User: The target is L,D-transpeptidase, from Hyphomicrobiales; the chain shown may be one domain of it. Target sequence: MKRRAFLLLPLLAVAFKAEAAKFGPWDGDEAPGTVVIITSDHTLHYIDDYGTRISYPIAVGREGAQWTGVTTVTHKRKNPDWRPTPNMRAKDPSLPSIVKAGPHNPLGTRAIYLAEGYLRIHGTNSPRSIGKDASSGCYRMYNDDVEELFEMVSPGAEVIVLP
The starting binder: MSRKRELREAVRALFEAYLEQNGDSERSRIMAYIMSRYLHYLFEAARGSRSVAELAAEVARRYLP

Backbone model:
Amino acid sequence: MKRRAFLLLPLLAVAFKAEAAKFGPWDGDEAPGTVVIITSDHTLHYIDDYGTRISYPIAVGREGAQWTGVTTVTHKRKNPDWRPTPNMRAKDPSLPSIVKAGPHNPLGTRAIYLAEGYLRIHGTNSPRSIGKDASSGCYRMYNDDVEELFEMVSPGAEVIVLP
Amino acid sequence: MSRKRELREAVRALFEAYLEQNGDSERSRIMAYIMSRYLHYLFEAARGSRSVAELAAEVARRYLP
């Protein structure tokens, strides 16, 4: 028997690292409307008014670009233009000053801006990066997911980022 | 504060019971989420006239027959 249990063990380990269930209960003390990001889990939780959470897989910052703390949502944009940060332009002078909204825009279809630094929760033009330490510090979501979150999250909402 | 915490605890209990009875699937979690919203609706509509336990029992009769 060449396919005894040896493939089952690695397959089970991979299966255990699949995406978190989208809906679940939440009985923590976070105020309704709060976003909780668990960096090590590559997961964003939206805490609703109903004792439940809605969870999404995300990309997070690479090692050395991960921030932990509490911040707030400042504003939101549908179909945003992308303007590279000053730090990005310093590191890569070939970056354009602006990338218009569209399928090549790295922010994807929605952007949610945070008060901390240049942090954003946004869509992506690189969906294969979701679930990885892939960004310069921002939080990437599938475009369909961030479109859902966008309709629920409000300016002033608390965003809690944990390791 | 204690009634809101009590409501969250009831939601967890009902959510877990729903998955135990119906299996843990995407569809079951959507239904448990809908059930959680219904409990919240009843809680707000009651305006404090009914206990959380009483409301949770009504929701259980509807969703956990």
């Amino acid at each position: 028997m060449k396919r005894r249990a040896f493939l089952l063990l690695p397959l089970l380990a991979v299966a255990f690292k699949a995406e978190a269930a989208k809906f679940g209960p939440w009985d923590g003390d976070e105020a309704p409307g709060t976003v909780v990001i668990i960096t090590s889990d590559h997961t964003l939780h939206y805490i609703d008014d109903y004792g439940t959470r809605i969870s999404y897989p995300i990309a997070v910052g690479r090692e050395g670009a991960q921030w932990t703390g509490v911040t707030t949502v400042t504003h939101k944009r549908k179909n945003p233009d992308w303007r590279p940060t000053p730090n990005m332009r310093a590191k890569d002078p070939s970056l354009p000053s602006i990338v218009k909204a569209g399928p090549h825009n790295p922010l994807g279809t929605r952007a949610i801006y945070l008060a901390e630094g240049y942090l954003r929760i946004h869509g992506t033009n690189s969906p294969r990066s979701i679930g990885k330490d892939a960004s310069s510090g921002c939080y990437r979501m599938y475009n369909d997911d961030v479109e859902e979150l966008f309709e629920m999250v409000s300016p002033g909402a608390e965003v809690i980022v944990l390791p | 504060m204690s009634r809101k915490r009590e409501l969250r605890e009831a939601v967890r209990a009902l959510f877990e019971a729903y998955l135990e009875q119906n299996g843990d699937s995407e569809r079951s979690r959507i239904m448990a989420y809908i059930m959680s919203r219904y409990l919240h609706y009843l809680f707000e509509a009651a305006r404090g006239s009914r206990s959380v336990a009483e409301l949770a029992a009504e929701v259980a009769r509807r969703y956990l027959p």
All structures and binding effects discussed here are computed estimates, and only experiments could confirm them. Trial 1 makes one mutation in the starting design, F15->W. What does F15 do, and does a larger aromatic help?

Model: F15 sits on the binder's helix 1 and packs against the target's F23, G24, P25 and T52. The mutation is predicted to be harmful. The model finds no placement it trusts for the variant, so W15's contacts can't be read. Perhaps the bulkier ring doesn't fit this version of the interface. The starting design remains the best so far.

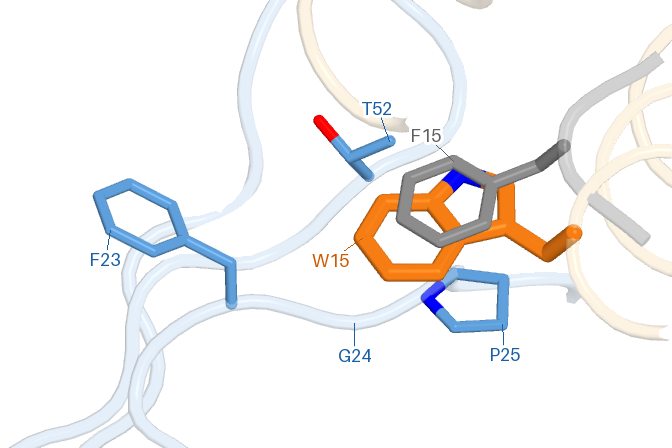
Close-up of F15->W, with the old side chain gray, the new one orange and target residues F23, G24, P25 and T52 blue. Each close-up shows one of several predicted models, with close polar atoms joined by dashes; only those that persist from model to model count as bonds in the text.

User: Trial 2 goes back to the starting design and makes two mutations, R12->H on helix 1 and S36->F on helix 2. What is at stake?

Model: R12 packs on the target's P25 and D27 and forms a salt bridge with D27. S36 only grazes Y50 and T52. Together the mutations are computed to be unfavorable, and again no reliable pose emerges. Histidine is mostly uncharged at neutral pH, so a weakened pairing with D27 is a plausible cause, but S36->F may share the blame. Neither mutation is kept.

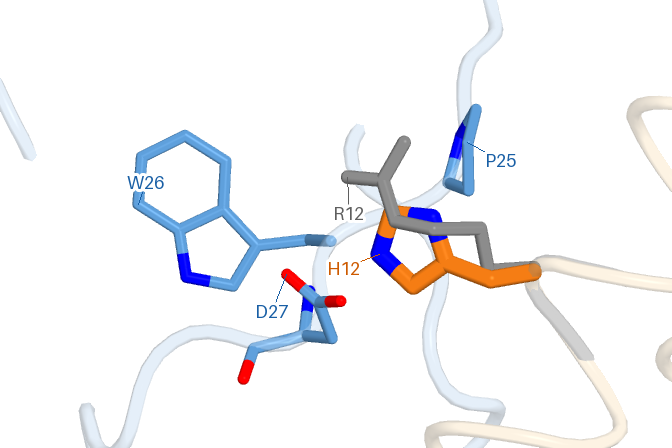
Close-up of R12->H, laid onto the earlier design's pose, with target residues P25, W26 and D27.

User: Trial 3 changes only V11->N, still in the starting design. Would a polar side chain suit that spot?

Model: V11, on helix 1, packs on the target's G51. With asparagine there, predicted binding is weaker, and the model no longer settles on a dependable pose. Asparagine is about valine's size but polar, so the likely loss is greasy contact. V11 stays.

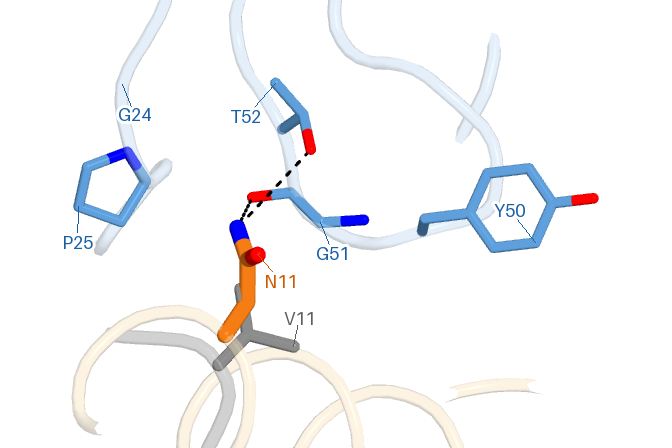
Close-up of V11->N, with target residues G24, P25, Y50, G51 and T52.

User: Trial 4 tries R12->H again, this time with R29->M on helix 2. Isn't R29 near a positive charge on the target?

Model: It is: R53 lies close by. But R29 also packs on A21, and its side chain hydrogen-bonds to the backbone of F23. R12 still has its salt bridge with D27. The pair of mutations is predicted to be harmful, with no confident placement to inspect. Methionine can't replace R29's hydrogen bond, and histidine is a poor stand-in for R12's charge; the trial can't say which matters more. The starting design is still the best so far.

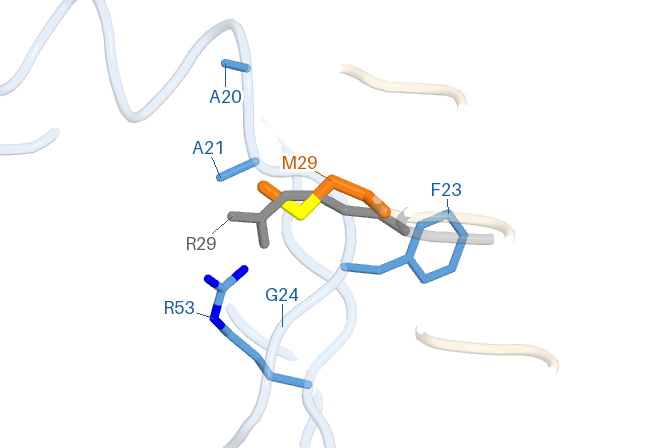
Close-up of R29->M, with target residues A20, A21, F23, G24 and R53.

User: Trial 5 puts in two tyrosines, K4->Y on helix 1 and H40->Y on helix 2. What were K4 and H40 doing?

Model: K4 has no steady contact with the target. H40 packs on Y50 and hydrogen-bonds to the backbone of D49. With both mutations, predicted binding is much stronger, and this becomes the best design so far. Y4 now packs on A31 and P32, while Y40 keeps the packing on Y50 but not the hydrogen bond. Nearby, the binder's L7 gains contact with Y50 and G51, and R8 moves from D27 and D29 to W26. Extra aromatic surface probably helps, though the gain can't be divided between the two tyrosines.

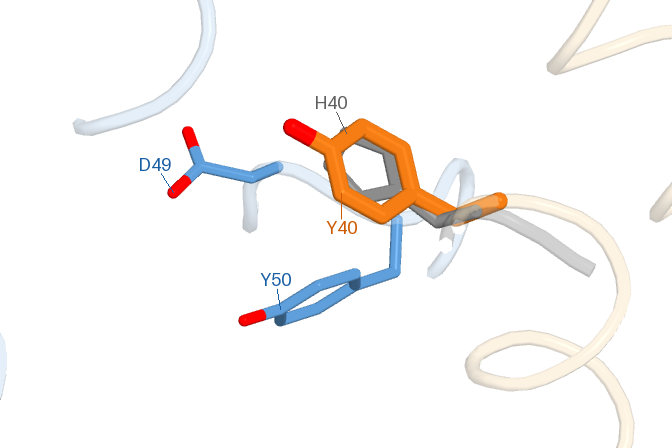
Close-up of H40->Y, with target residues D49 and Y50.

User: Trial 6 repeats F15->W, now in the design with both tyrosines. Does the new setting matter?

Model: F15 has the same neighbors as before: F23, G24, P25 and T52. This time the mutation is computed to be favorable, and it is carried forward. W15 covers those same four residues, now in a pose the model can place. Elsewhere, Y33 gains contact with Y50 and Y40 with D49, while Y4 loses A31 and L7 loses Y50 and G51. The larger ring may pay off only once its surroundings suit it, since the same mutation fails in the starting design.

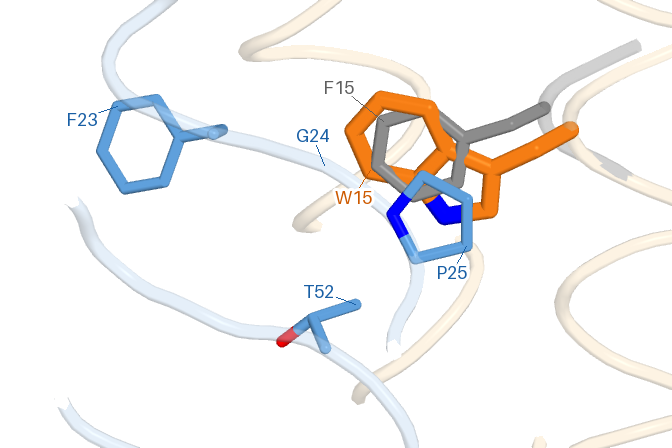
Close-up of F15->W in the two-tyrosine design, with target residues F23, G24, P25 and T52.

User: Trial 7 combines R8->L on helix 1 with Y33->M on helix 2. What do those two residues hold?

Model: R8 packs on W26, and its side chain hydrogen-bonds to the backbone of G28 and E30. Y33 packs on F23, Y50 and T52. Predicted binding is weaker with both replaced. The binder lands in a different pose, where L8 has no steady contact and M33 merely grazes E148. Leucine can't make R8's hydrogen bonds, and methionine lacks an aromatic ring; either loss could contribute. Both mutations are dropped.

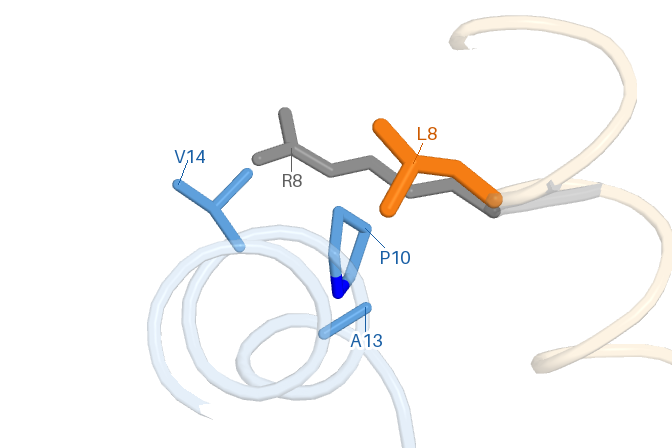
Close-up of R8->L, with the old binder laid onto the new pose and target residues P10, A13 and V14.

User: Trial 8 shortens a side chain on helix 2, R37->T. Is the arginine needed?

Model: R37 packs on the target's Y50. Losing its length and charge is predicted to be harmless, with binding about level. T37 still packs on Y50, so the positive charge seems to add little here. With no gain, the best design so far keeps R37.

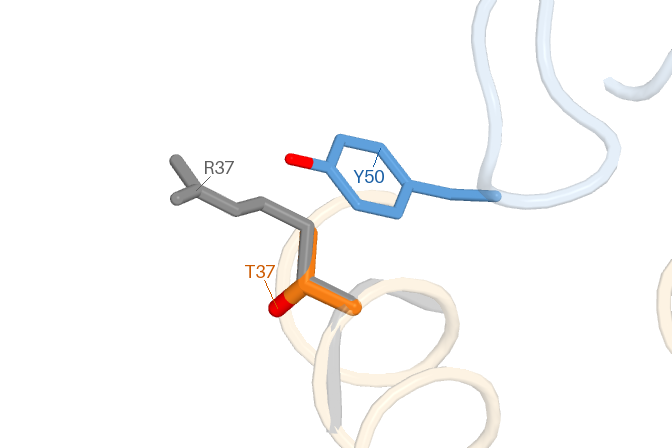
Close-up of R37->T, with target residue Y50.

User: In trial 9, Y40->D swaps one of the added tyrosines for an acid. What happens to its contacts?

Model: Y40 packs on D49 and Y50. The mutation is computed to be strongly unfavorable, and the model loses any confident pose. Aspartate is small and negative, so it gives up the aromatic surface and probably meets repulsion from D49. Y40 stays.

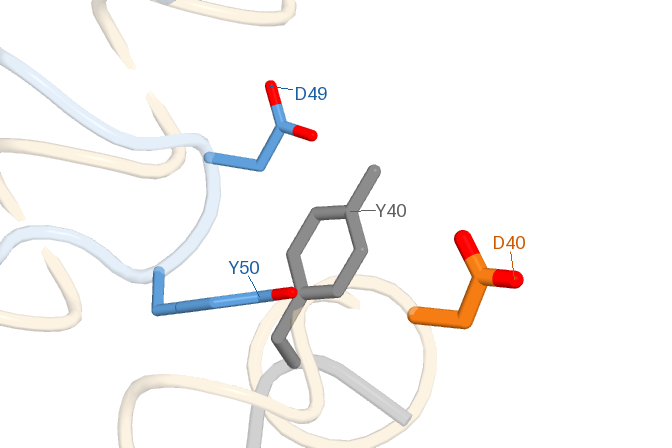
Close-up of Y40->D, laid onto the earlier design's pose, with target residues D49 and Y50.

User: Trial 10 is gentler: Y40->F together with I30->L, both on helix 2. Is the ring alone enough at position 40?

Model: I30 packs on F23, and Y40 on D49 and Y50. Even these mild mutations are predicted to be harmful, though L30 and F40 touch exactly the same residues as before. The contacts therefore don't explain the drop. Phenylalanine lacks tyrosine's polar hydroxyl, which may matter beside D49, but I30->L could equally be responsible. The best design so far is unchanged.

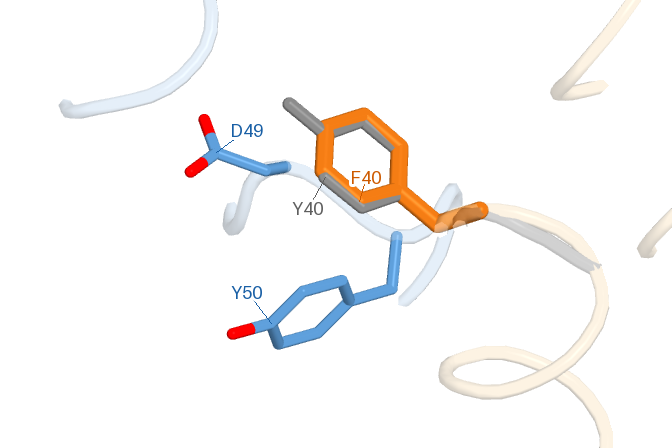
Close-up of Y40->F, with the old binder laid onto the new pose and target residues D49 and Y50.

User: Trial 11 mutates a residue with no steady target contact, E26->M on helix 2. Could it pick up something useful?

Model: It does pick up a contact, as M26 packs on F23. Yet predicted binding is weaker. An added greasy contact is evidently not enough by itself, and the contacts don't show what offsets it. E26 is retained.

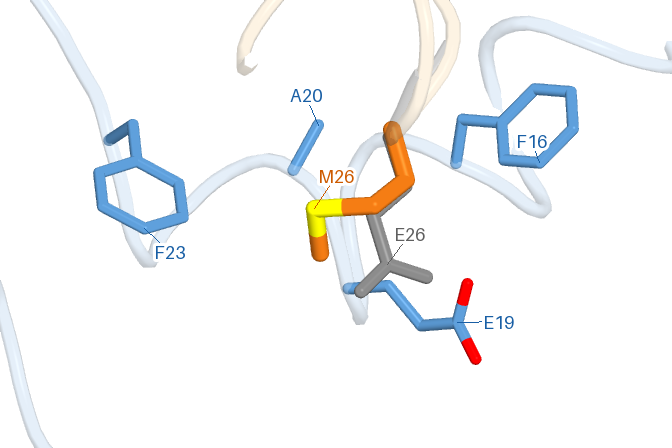
Close-up of E26->M, with the old binder laid onto the new pose and target residues F16, E19, A20 and F23.

User: Trial 12 pairs Y4->F with R37->E. Position 37 has already been tried as threonine, so what about a negative charge?

Model: Y4 packs on P32 and R37 on Y50. The combination is predicted to be very harmful, although F4 still reaches P32 and E37 still reaches Y50. The one listed loss is R12's packing on P25. Glutamate puts a negative charge near the acidic D48 and D49, which may repel it; Y4->F removes a hydroxyl and can't be ruled out as a cause. Neither goes forward.

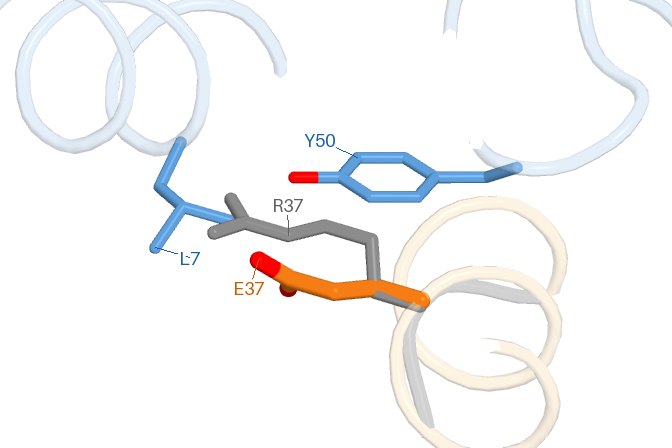
Close-up of R37->E, with the old binder laid onto the new pose and target residues L7 and Y50.

User: Trial 13 enlarges a helix 1 side chain, L7->F. What does L7 touch?

Model: Very little: it just brushes D49. The mutation is predicted to be helpful and gives a new best design so far. F7 packs on Y50, and Y4's side chain gains a hydrogen bond to the backbone of D49. An aromatic ring offers more surface to Y50 than leucine does, which probably accounts for some of the gain.

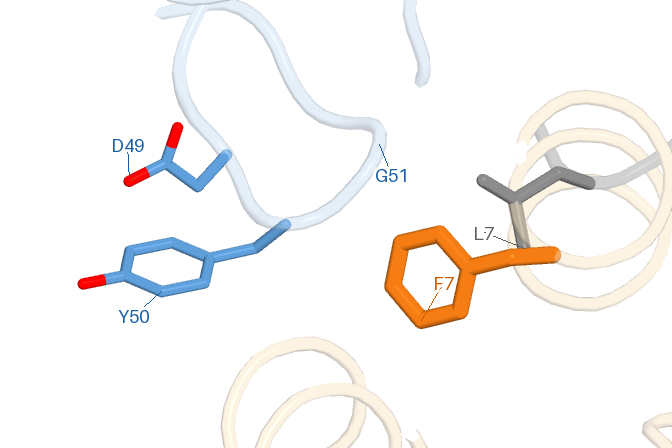
Close-up of L7->F, with target residues D49, Y50 and G51.

User: Trial 14 reverses that with F7->L and adds S36->A on helix 2. Does the reversal simply undo the gain?

Model: F7 packs on Y50, and S36 barely meets Y50 and T52. Predicted binding is far weaker, a larger fall than the earlier gain would suggest. L7 still packs on Y50 and A36 is as marginal as S36, but Y4 loses its hydrogen bond to D49's backbone and Y33 loses Y50. That fits a useful role for F7's ring, with S36->A as a possible contributor. F7 is kept.

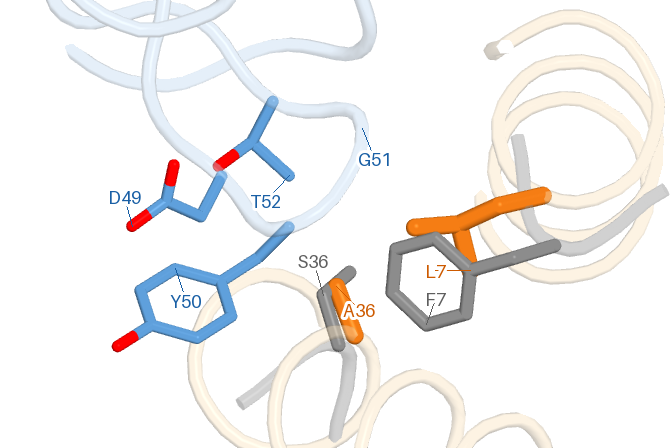
Close-up of F7->L and S36->A, with target residues D49, Y50, G51 and T52.

User: Trial 15 makes two conservative mutations, R8->K and Y33->F. What is there to lose?

Model: R8 packs on W26 and hydrogen-bonds to the backbone of G28 and E30; Y33 packs on F23, Y50 and T52. The pair is computed to be favorable and becomes the best design so far. K8 packs on D27 and keeps the bond to G28's backbone, while F33 covers F23, T52 and I54. The binder's R5 also gains hydrogen bonds to the backbone of D27 and G28. Lysine preserves the positive charge this acidic loop seems to favor, but the trial doesn't separate the two mutations.

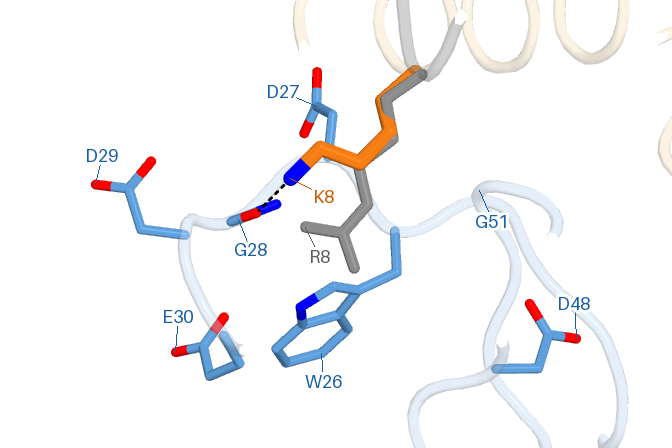
Close-up of R8->K, with target residues W26, D27, G28, D29, E30, D48 and G51.

User: Trial 16 restores the tyrosine with F33->Y and adds Y4->E. Which contacts are exposed to change?

Model: Y4 packs on P32 and hydrogen-bonds to D49's backbone; F33 packs on F23, T52 and I54. The result is predicted to be very harmful. Y33 touches the same three residues as F33, but E4 has no steady contact, and Y40 loses D49. A negative side chain close to D49 is a likely problem, though two mutations came together. Both are rejected.

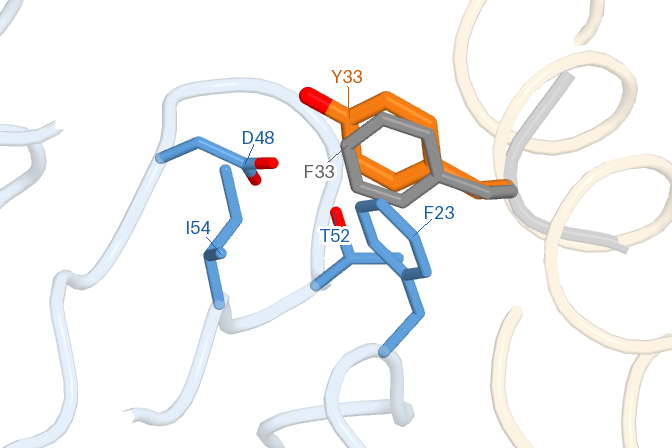
Close-up of F33->Y, with target residues F23, D48, T52 and I54.

User: Trial 17 tests F33->Y once more, now beside E26->Q. Does that help to sort things out?

Model: E26 has no steady target contact, and F33 has the three just named. Predicted binding is essentially unchanged. Q26 also makes no steady contact, while Y33 packs on F23, Y50 and T52. Tyrosine and phenylalanine thus look nearly interchangeable here, unless Q26 masks a difference. That makes Y4->E the likelier culprit in trial 16. The best design so far stands.

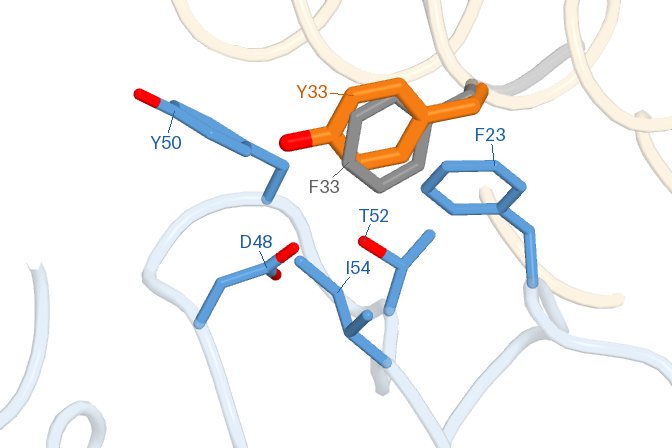
Close-up of F33->Y beside E26->Q, with target residues F23, D48, Y50, T52 and I54.

User: Which design comes out on top, and how does it differ from the start?

Model: The design from trial 15, which carries K4->Y, L7->F, R8->K, F15->W, Y33->F and H40->Y. Its predicted binding is far stronger than the starting design's. Final sequence: MSRYREFKEAVRALWEAYLEQNGDSERSRIMAFIMSRYLYYLFEAARGSRSVAELAAEVARRYLP

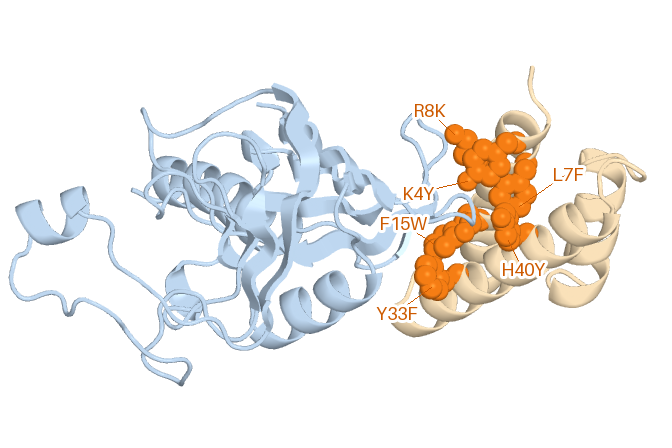
The whole final complex, target pale blue and binder pale orange, with the side chains that differ from the start as orange spheres.

User: What, then, does this target want from a binder?

Model: The predictions favor aromatic side chains around the target's Y50 and F23. Position 7 favors phenylalanine over leucine, and position 33 accepts phenylalanine or tyrosine. Position 15 favors tryptophan, but only after the tyrosines at 4 and 40 are in place. Those two tyrosines look best left alone: acids there go with large predicted losses, and phenylalanine fares poorly too, though always alongside another mutation.

Facing the acidic D27 and D29, positive side chains are favored. R5 and R12 form salt bridges there, and lysine serves at position 8. R5 is never mutated, and R12->H fails only in company, so their individual worth is inferred. R29 also appears worth keeping for its bond to F23's backbone, despite R53 nearby.

V11 should stay greasy against G51, and I30 is a sensible choice against F23. Position 37 tolerates threonine, but glutamate is a risk. The main things to avoid are negative charges near D48 and D49, and the assumption that any added contact helps: E26->M gains one and is still predicted to bind more weakly.